# Nanobody variants against a nuclear transport factor 2 family protein

The target was a nuclear transport factor 2 family protein from Bacteroidota.

Target sequence: MNMYKTESEKIQEVIELYFTGLYKGKKELLEEAFHQKMQLFGDINGEPYYREVGDFLDGVAKRESPESLGEDFRMKILSLEILGNIAVTKLHVPMFEFNYFDYLLLHKINGKWTVVSKSFIHFEN

Starting nanobody, numbered sequentially along the chain: QLQLVESGGGLVQAGGSMRLSCAASRNIRLYWMGWHRQAPGKQRELVAKIVSRVITYADSVKGRFTISRDNTKNTVYLQMNSLKVEDTAVYYCAAFSPARFEYYWGQGTQVTVSS

The predicted pose of the binder on its target:
């Protein structure tokens, strides 16, 4: 068995935790992907959105999940750029009939990739 | 800030019908909409909700009540048929923002069912 993984493959595993955590409503998976100081910024139809990671995790765990609502999984990576120990990825995250797009910023800290920032947008249509 | 205004409540005879309306100040597509009620001395309870495309009713109202929405009018409705005295309560329109994890409530409208 080949135990070697590229940095891109390692980051994709973190993104899969993120996607699965959102889709299933599992805060433990999101906690594994996120830095404990992660901040979330966004725009929902022109209205600013701000959340600290703890509030976001609690909210995801308490709300209905896309899986519990019977939604198809349609989340995907649009792009990934790696520069040494930092990375940025653009994601398409459709859920709840909303059309979200995320930018995640990741850092490699002590050999582990972790999400340190999320900036997202939602457009109707 | 999302504001919700209920209308259509009042006095109705048992076996009758009534339609409640909830006008929203913002686009209701961003929210999961519902109706709750609170009878005197009881806890507020869910009556009906639209969560994404899934509609759920309390067992006590299934087959008698229908929730619907009109996104172009930013309005949610509760059609109440075959009303019983037990349906007497203050009815509240509710909206939940899944993105913000926040509930928004109307002021409530009284429904009184007389025998």

All structures and effects came from computational assessment of the interface, and none was measured experimentally.

## 1. Arg100Ala

Swapping Arg100 in the binder's CDR3 for alanine left computed binding about the same. A salt bridge to target Glu47 and a hydrogen bond to the backbone of target Pro48 disappeared, but alanine still touched target Tyr49 and kept the backbone hydrogen bond to target Arg51. Other contacts shifted, and a new salt bridge between binder Arg29 and target Glu124 may have helped offset the losses. The starting design remained the reference, the best design so far.

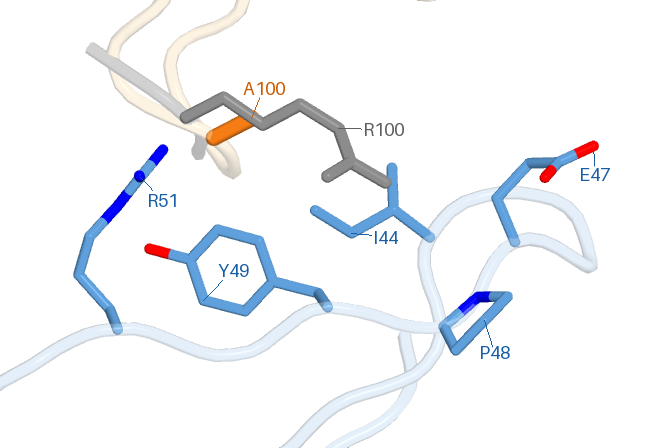
Arg100Ala, with the old side chain in gray, the new one in orange and target Ile44, Glu47, Pro48, Tyr49 and Arg51 in blue. Here and below, any dashes link polar atoms that lie close in one sampled model; the description keeps to bonds found in a majority of the models.

## 2. Trp32Phe + Arg100Leu

With Trp32Phe + Arg100Leu, computed binding went down. In CDR1, Trp32 had rested against target Arg63, Glu64 and Phe96, whereas the smaller phenylalanine reached only Phe96. Binder Leu100 lost and kept the same contacts as alanine had. Since alanine was tolerated there, the smaller ring at position 32 was the likelier cause. Neither swap was kept.

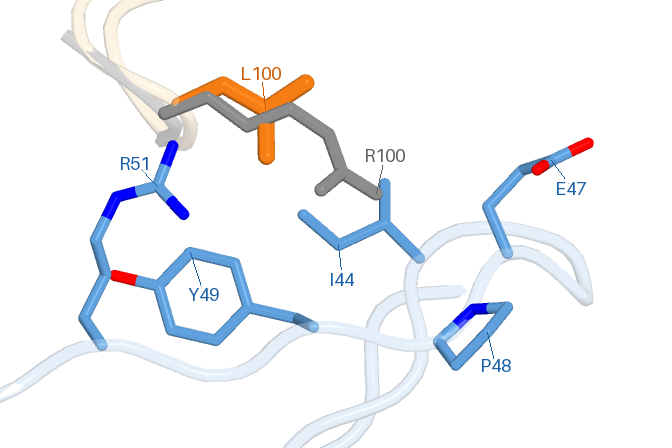
Arg100Leu beside target Glu47, Pro48, Tyr49 and Arg51.

## 3. Val51Ile + Arg53His

The CDR2 mutant Val51Ile + Arg53His showed little change in computed binding. Isoleucine met target Glu64 and Leu69 as valine had. Histidine stayed against target Glu97, with a hydrogen bond replacing arginine's salt bridge. Both positions thus kept their partners, which probably explained the tolerance. The reference was unchanged.

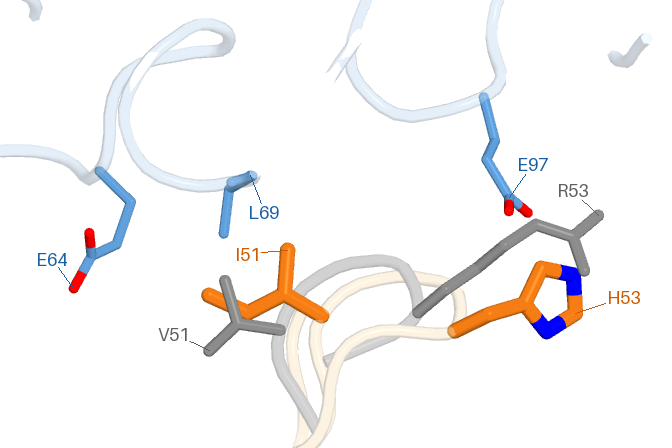
Val51Ile + Arg53His with target Glu64, Leu69 and Glu97.

## 4. Leu30Tyr + Ala99Thr

Computed binding went up with Leu30Tyr + Ala99Thr. In CDR1, Leu30 had only grazed the target, while the broad tyrosine ring lay against target Phe98, His122 and Glu124. In CDR3, Thr99 kept alanine's backbone hydrogen bond to target Tyr49, reached target Ile44, Tyr100 and Phe120, and hydrogen-bonded to that Tyr100. Threonine's methyl and hydroxyl plausibly suited a mostly nonpolar site offering a polar partner.

Binder Asn27 lost its hydrogen bond to target Glu124. The gain could not be assigned to either swap alone, and both were carried forward in the new reference.

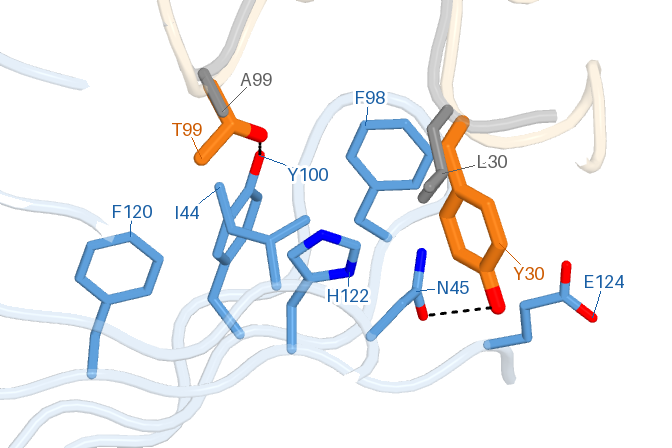
Leu30Tyr + Ala99Thr among target Ile44, Phe98, Tyr100, Phe120, His122 and Glu124.

## 5. Tyr30Arg + Phe101Trp

Tyr30Arg + Phe101Trp sent computed binding sharply down. Binder Arg30 touched target Asn45 and Phe98 but gave up His122 and Glu124. In CDR3, Phe101 had fitted against Phe56, Gly59 and Val60 of a target helix and the nearby Arg63, and tryptophan retained only Gly59 and Arg63. Poorer packing at both sites may have contributed, and the mutant was discarded.

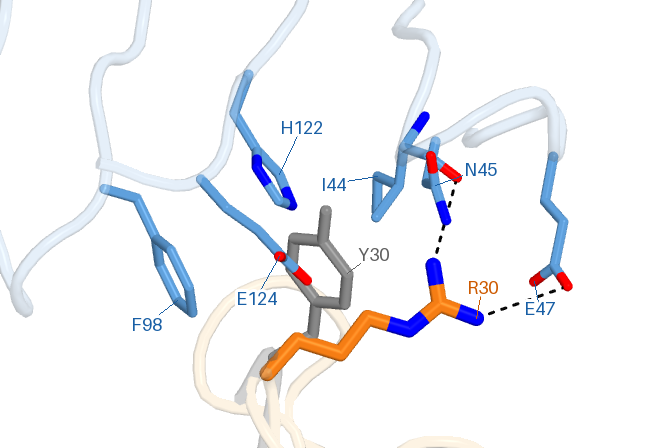
Tyr30Arg near target Asn45, Phe98, His122 and Glu124.

## 6. Ser97Asp

The single swap Ser97Asp made no appreciable difference to computed binding. Neither side chain at this CDR3 position held a lasting contact with the target, so the added negative charge apparently had no partner to attract or repel. Serine was retained.

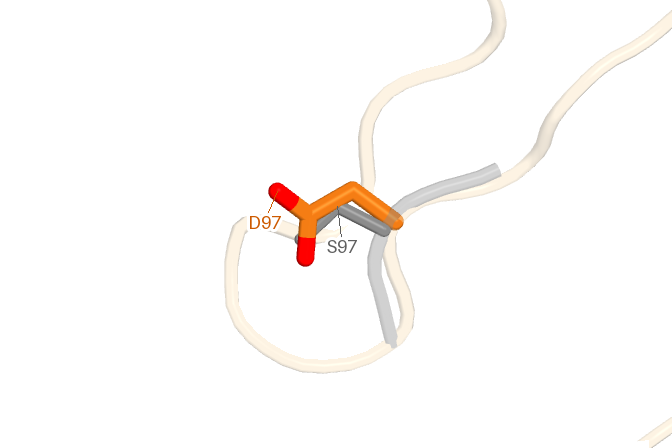
Ser97Asp, with no target residue near enough to be drawn.

## 7. Arg26Lys + Phe101Ile

Computed binding fell for Arg26Lys + Phe101Ile. In CDR1, lysine preserved the salt bridge to target Glu47. Binder Ile101, however, touched only target Gly59, losing Phe56, Val60 and Arg63. Binder Trp32 also parted from target Arg63, and binder Thr99 lost its backbone hydrogen bond to target Tyr49. A branched aliphatic side chain seemed unable to cover the helix as a flat ring did. The reference stood.

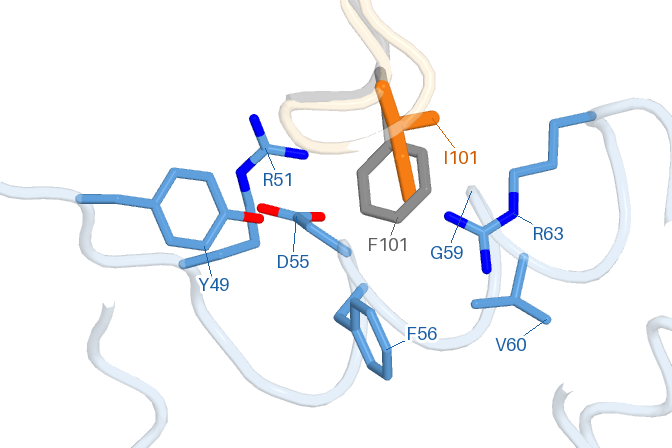
Phe101Ile with target Phe56, Gly59, Val60 and Arg63.

## 8. Phe101Trp + Glu102Asp

When Phe101Trp + Glu102Asp was introduced into CDR3, computed binding went down. This time tryptophan touched target Tyr49, Arg51, Phe56, Gly59 and Arg63 and hydrogen-bonded to the Gly59 backbone, although it again missed Val60. Binder Glu102 had formed a salt bridge with target Arg51, which the shorter aspartate scarcely reached. The lost bridge, the altered fit of the ring or both may have outweighed the added contacts. Both swaps were dropped.

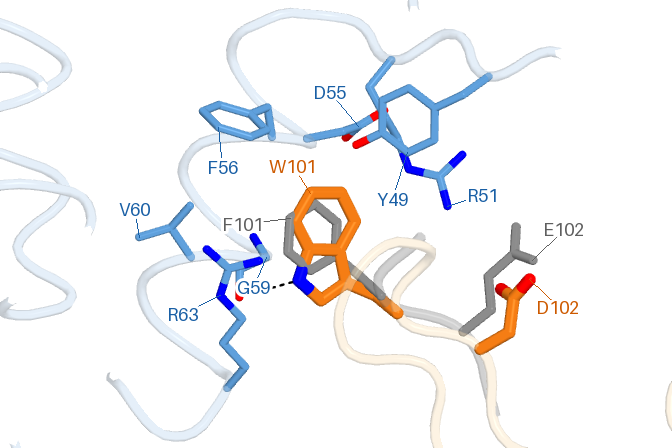
Phe101Trp + Glu102Asp beside target Tyr49, Arg51, Phe56, Gly59, Val60 and Arg63.

## 9. Tyr30Leu + Ser52Thr

Tyr30Leu + Ser52Thr held computed binding roughly level. Leucine, back at binder position 30, touched target His122 and Glu124 but not Phe98, and binder Asn27 regained its hydrogen bond to Glu124. In CDR2, threonine settled against target Phe96 and Glu97, which serine had only brushed. Either tyrosine added little, or the new contacts made up for its removal. The reference kept Tyr30 and Ser52.

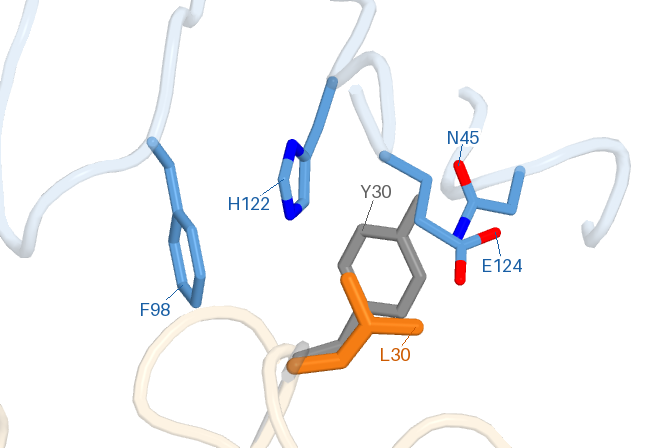
Tyr30Leu near target Asn45, Phe98, His122 and Glu124.

## 10. Ser52Val

On its own, Ser52Val raised computed binding. Serine had made only glancing contact with target Leu69, Glu71, Phe96 and Glu97, whereas valine sat against Phe96 and Glu97. Its branched, nonpolar side chain probably filled space beside the target's aromatic ring. Threonine, of similar shape, had reached the same residues, consistent with compensation in the preceding mutant. The Val52 mutant became the reference.

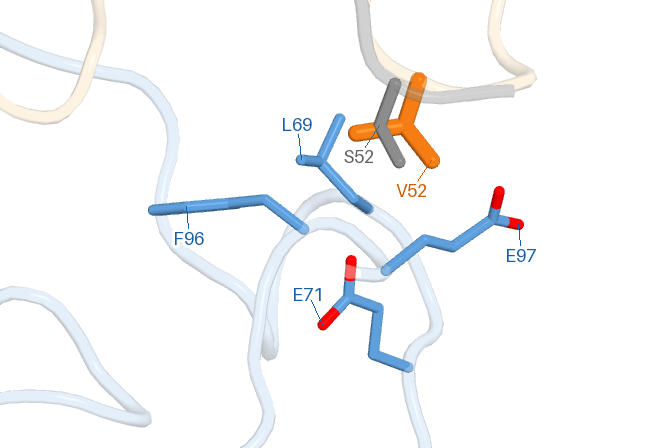
Ser52Val with target Leu69, Glu71, Phe96 and Glu97.

## 11. Trp32Arg + Phe101Leu

For Trp32Arg + Phe101Leu, computed binding dropped steeply. The mutant could not be placed reliably on the target, so its contacts could not be interpreted. In the reference, both aromatic side chains touched target Arg63, with Trp32 also covering target Glu64 and Phe96, and Phe101 the helix. Removing both rings may have taken away too much packing surface. Neither swap was carried forward.

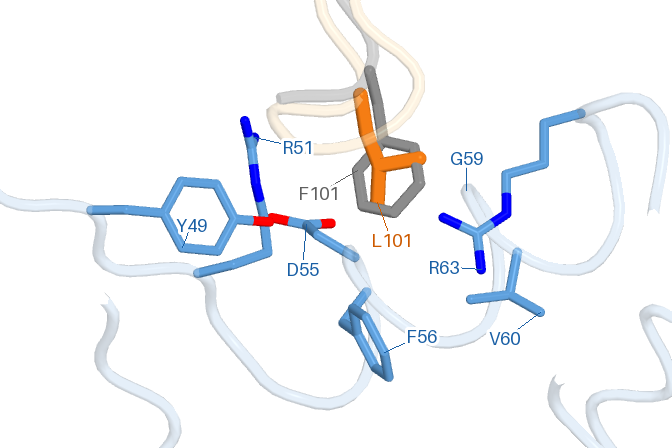
Phe101Leu with target Phe56, Gly59, Val60 and Arg63.

## 12. Arg29Tyr + Thr99Ile

Arg29Tyr + Thr99Ile lowered computed binding. In CDR1, Arg29 had hardly engaged the target, while tyrosine hydrogen-bonded to the backbone of target Glu97 and met Phe98, His122 and Glu124. That patch was already occupied by binder Tyr30, which lost its contact with Glu124.

Binder Ile99 added contacts with target Tyr49 and Phe98 but could not hydrogen-bond to target Tyr100. Competition between the adjacent binder tyrosines or crowding by isoleucine was possible, but the contacts did not clearly explain the decline. The reference was retained.

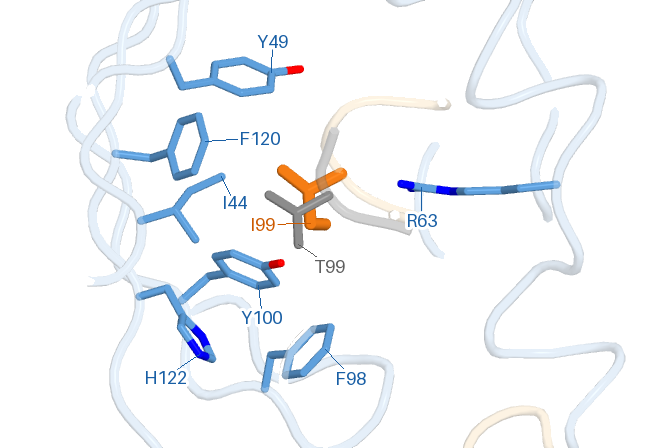
Thr99Ile among target Ile44, Tyr49, Phe98, Tyr100 and Phe120.

## 13. Arg100Lys + Phe101Trp

Computed binding went far down with Arg100Lys + Phe101Trp. Lysine reproduced most of arginine's contacts, including the salt bridge to target Glu47, and lost only the hydrogen bond to the backbone of target Pro48. Tryptophan kept target Gly59 alone. Because position 100 had tolerated even alanine, a poor fit of the bulkier ring against the helix was the more plausible cause. The mutant was set aside.

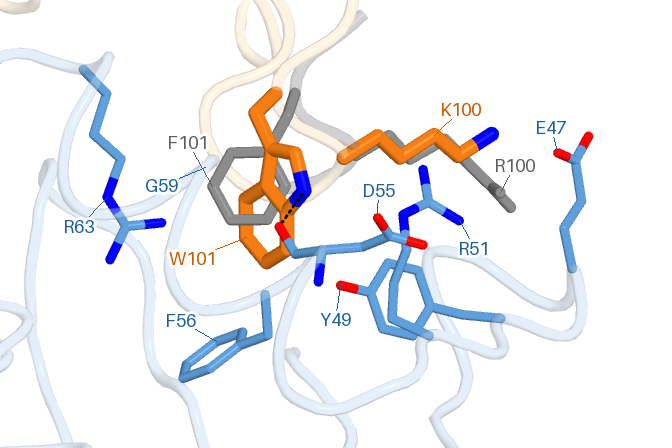
Arg100Lys + Phe101Trp beside target Glu47, Tyr49, Arg51, Phe56, Gly59 and Arg63.

## 14. Trp32Tyr + Glu102Lys

The mutant Trp32Tyr + Glu102Lys showed a large fall in computed binding. No dependable arrangement of the complex emerged, so any explanation rested on the reference contacts. Lysine put a positive charge where glutamate had paired with target Arg51, and tyrosine offered a smaller ring to target Arg63, Glu64 and Phe96. Either could have been harmful, and neither was kept.

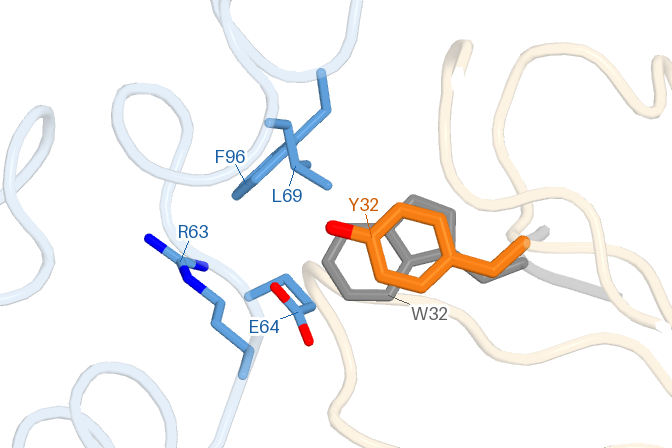
Trp32Tyr with target Arg63, Glu64, Leu69 and Phe96.

## 15. Thr99Val

After Thr99Val, computed binding was essentially unchanged. Valine kept threonine's contacts with target Ile44, Tyr100 and Phe120 and the backbone hydrogen bond to target Tyr49, against which it now also rested. Losing the hydroxyl's hydrogen bond to target Tyr100 carried no evident net cost, suggesting that a small branched shape mattered more here than polarity. Thr99 stayed in the reference.

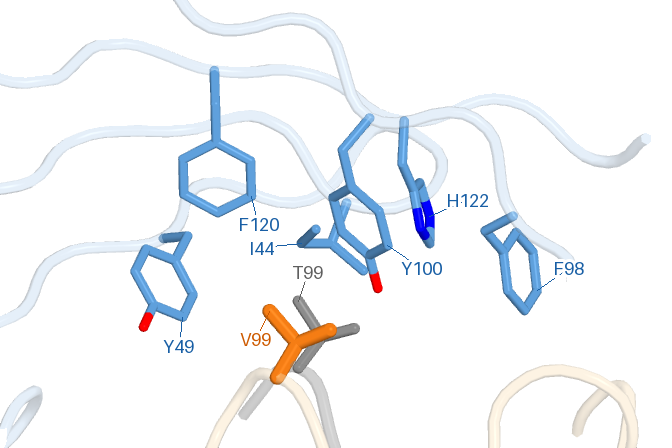
Thr99Val among target Ile44, Tyr49, Tyr100 and Phe120.

## 16. Arg29Phe

Computed binding hardly moved with Arg29Phe. Arginine had skimmed target Glu97 and Phe98, and phenylalanine leaned on Phe98 without costing binder Tyr30 any contact. An aromatic ring was therefore tolerated at this position, but its extra contact brought no clear benefit. Arginine was retained.

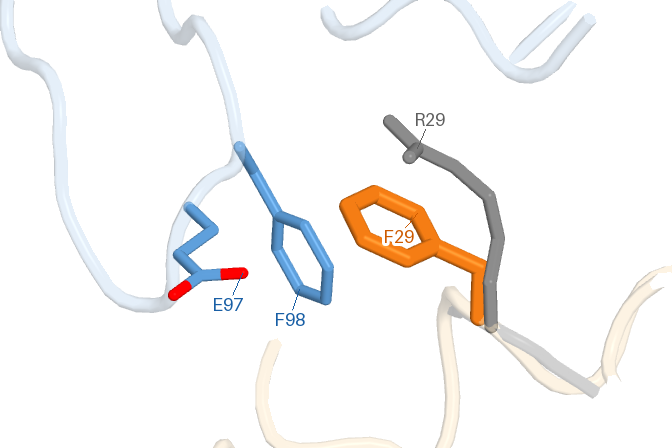
Arg29Phe beside target Glu97 and Phe98.

## 17. Ser97Asp + Tyr103Asp

Ser97Asp + Tyr103Asp left computed binding about where it was. Neither CDR3 position engaged the target consistently, before or after the swaps. As with Ser97Asp alone, negative charge outside the contact surface appeared to matter little. The reference did not change.

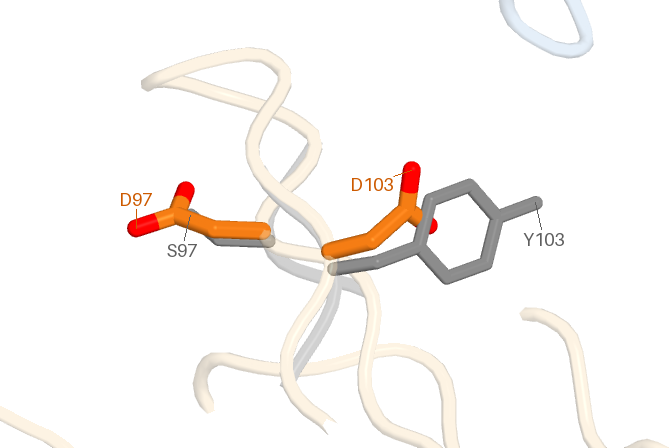
Ser97Asp + Tyr103Asp, with no target residue close enough to appear.

## 18. Phe96Tyr + Tyr103Asp

With Phe96Tyr + Tyr103Asp in CDR3, computed binding went up. Binder Tyr96 lay against target Arg63 as phenylalanine had, and Asp103 again found no lasting partner. Elsewhere, binder Tyr30 gained a hydrogen bond to the backbone of target Asn125, while binder Arg100 lost its bond to that of target Pro48.

The preceding mutant hinted that Tyr96 mattered more than Asp103, but it was not tested alone, and the contacts offered no clear explanation. Both swaps entered the reference.

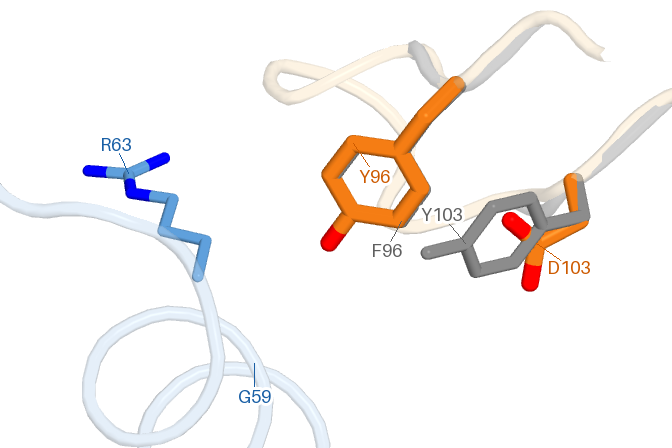
Phe96Tyr + Tyr103Asp with target Gly59 and Arg63.

## 19. Glu102Ile

Glu102Ile brought computed binding down. The salt bridge to target Arg51 was lost, and the nonpolar isoleucine made only marginal contact with that residue. This single swap supported what the aspartate and lysine mutants had suggested, that the position called for a negative charge with enough reach to meet the arginine. Glutamate was kept.

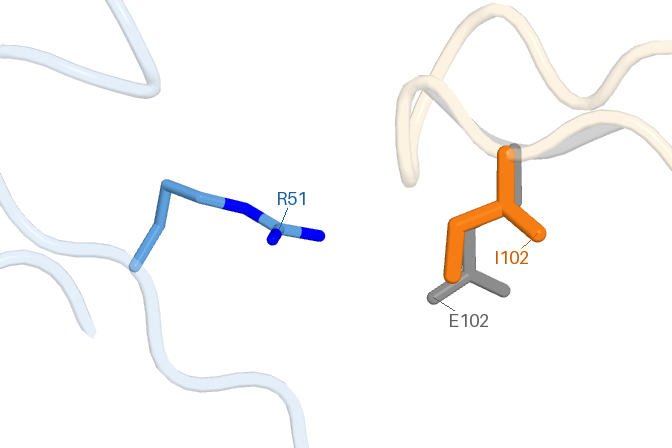
Glu102Ile beside target Arg51.

## Final design and preferences of the target

The best design was mutant 18, which differed from the start by Leu30Tyr + Ser52Val + Phe96Tyr + Ala99Thr + Tyr103Asp. Its computed binding was far above that of the start, and its interface was predicted with confidence.

Final sequence: QLQLVESGGGLVQAGGSMRLSCAASRNIRYYWMGWHRQAPGKQRELVAKIVVRVITYADSVKGRFTISRDNTKNTVYLQMNSLKVEDTAVYYCAAYSPTRFEDYWGQGTQVTVSS

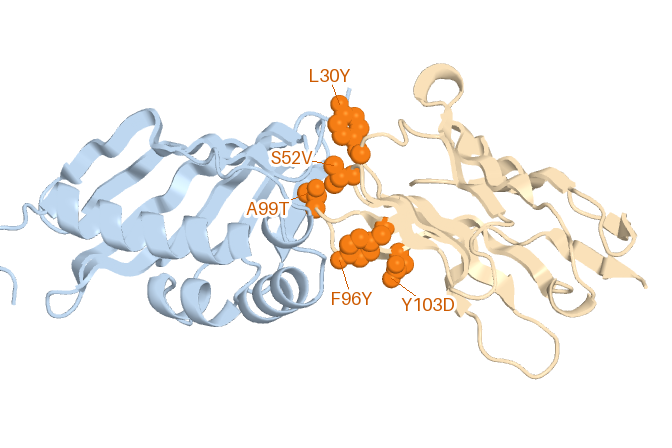
The whole final complex, with the target in pale blue, the binder in pale orange and side chains that differ from the start as orange spheres.

The predictions favored an interface built around binder Phe101, against the target helix at Phe56, Gly59 and Val60, and binder Trp32, across target Arg63, Glu64 and Phe96. Every mutant that replaced either had lower computed binding, although each also carried another swap. Binder Glu102, paired with target Arg51, was the best-supported charge requirement. The salt bridges of binder Arg53 and Arg100 appeared more dispensable, and those at binder positions 26 and 49 were never tested by removing the charge.

Around this core, the predictions favored small branched side chains: valine at binder position 52, against target Phe96 and Glu97, and threonine or valine at position 99, against target Ile44, Tyr100 and Phe120. Tyrosines at binder positions 30 and 96 accompanied gains, but their separate contributions remained uncertain. Positions 97 and 103 tolerated aspartate.

The changes to avoid, by these predictions, were a larger ring or an aliphatic side chain at binder position 101, a smaller ring or arginine at 32, and a shorter, nonpolar or positive side chain at 102. Extra contacts alone did not ensure higher computed binding, and the favored designs added packing while leaving the aromatic core and the salt bridge to target Arg51 intact.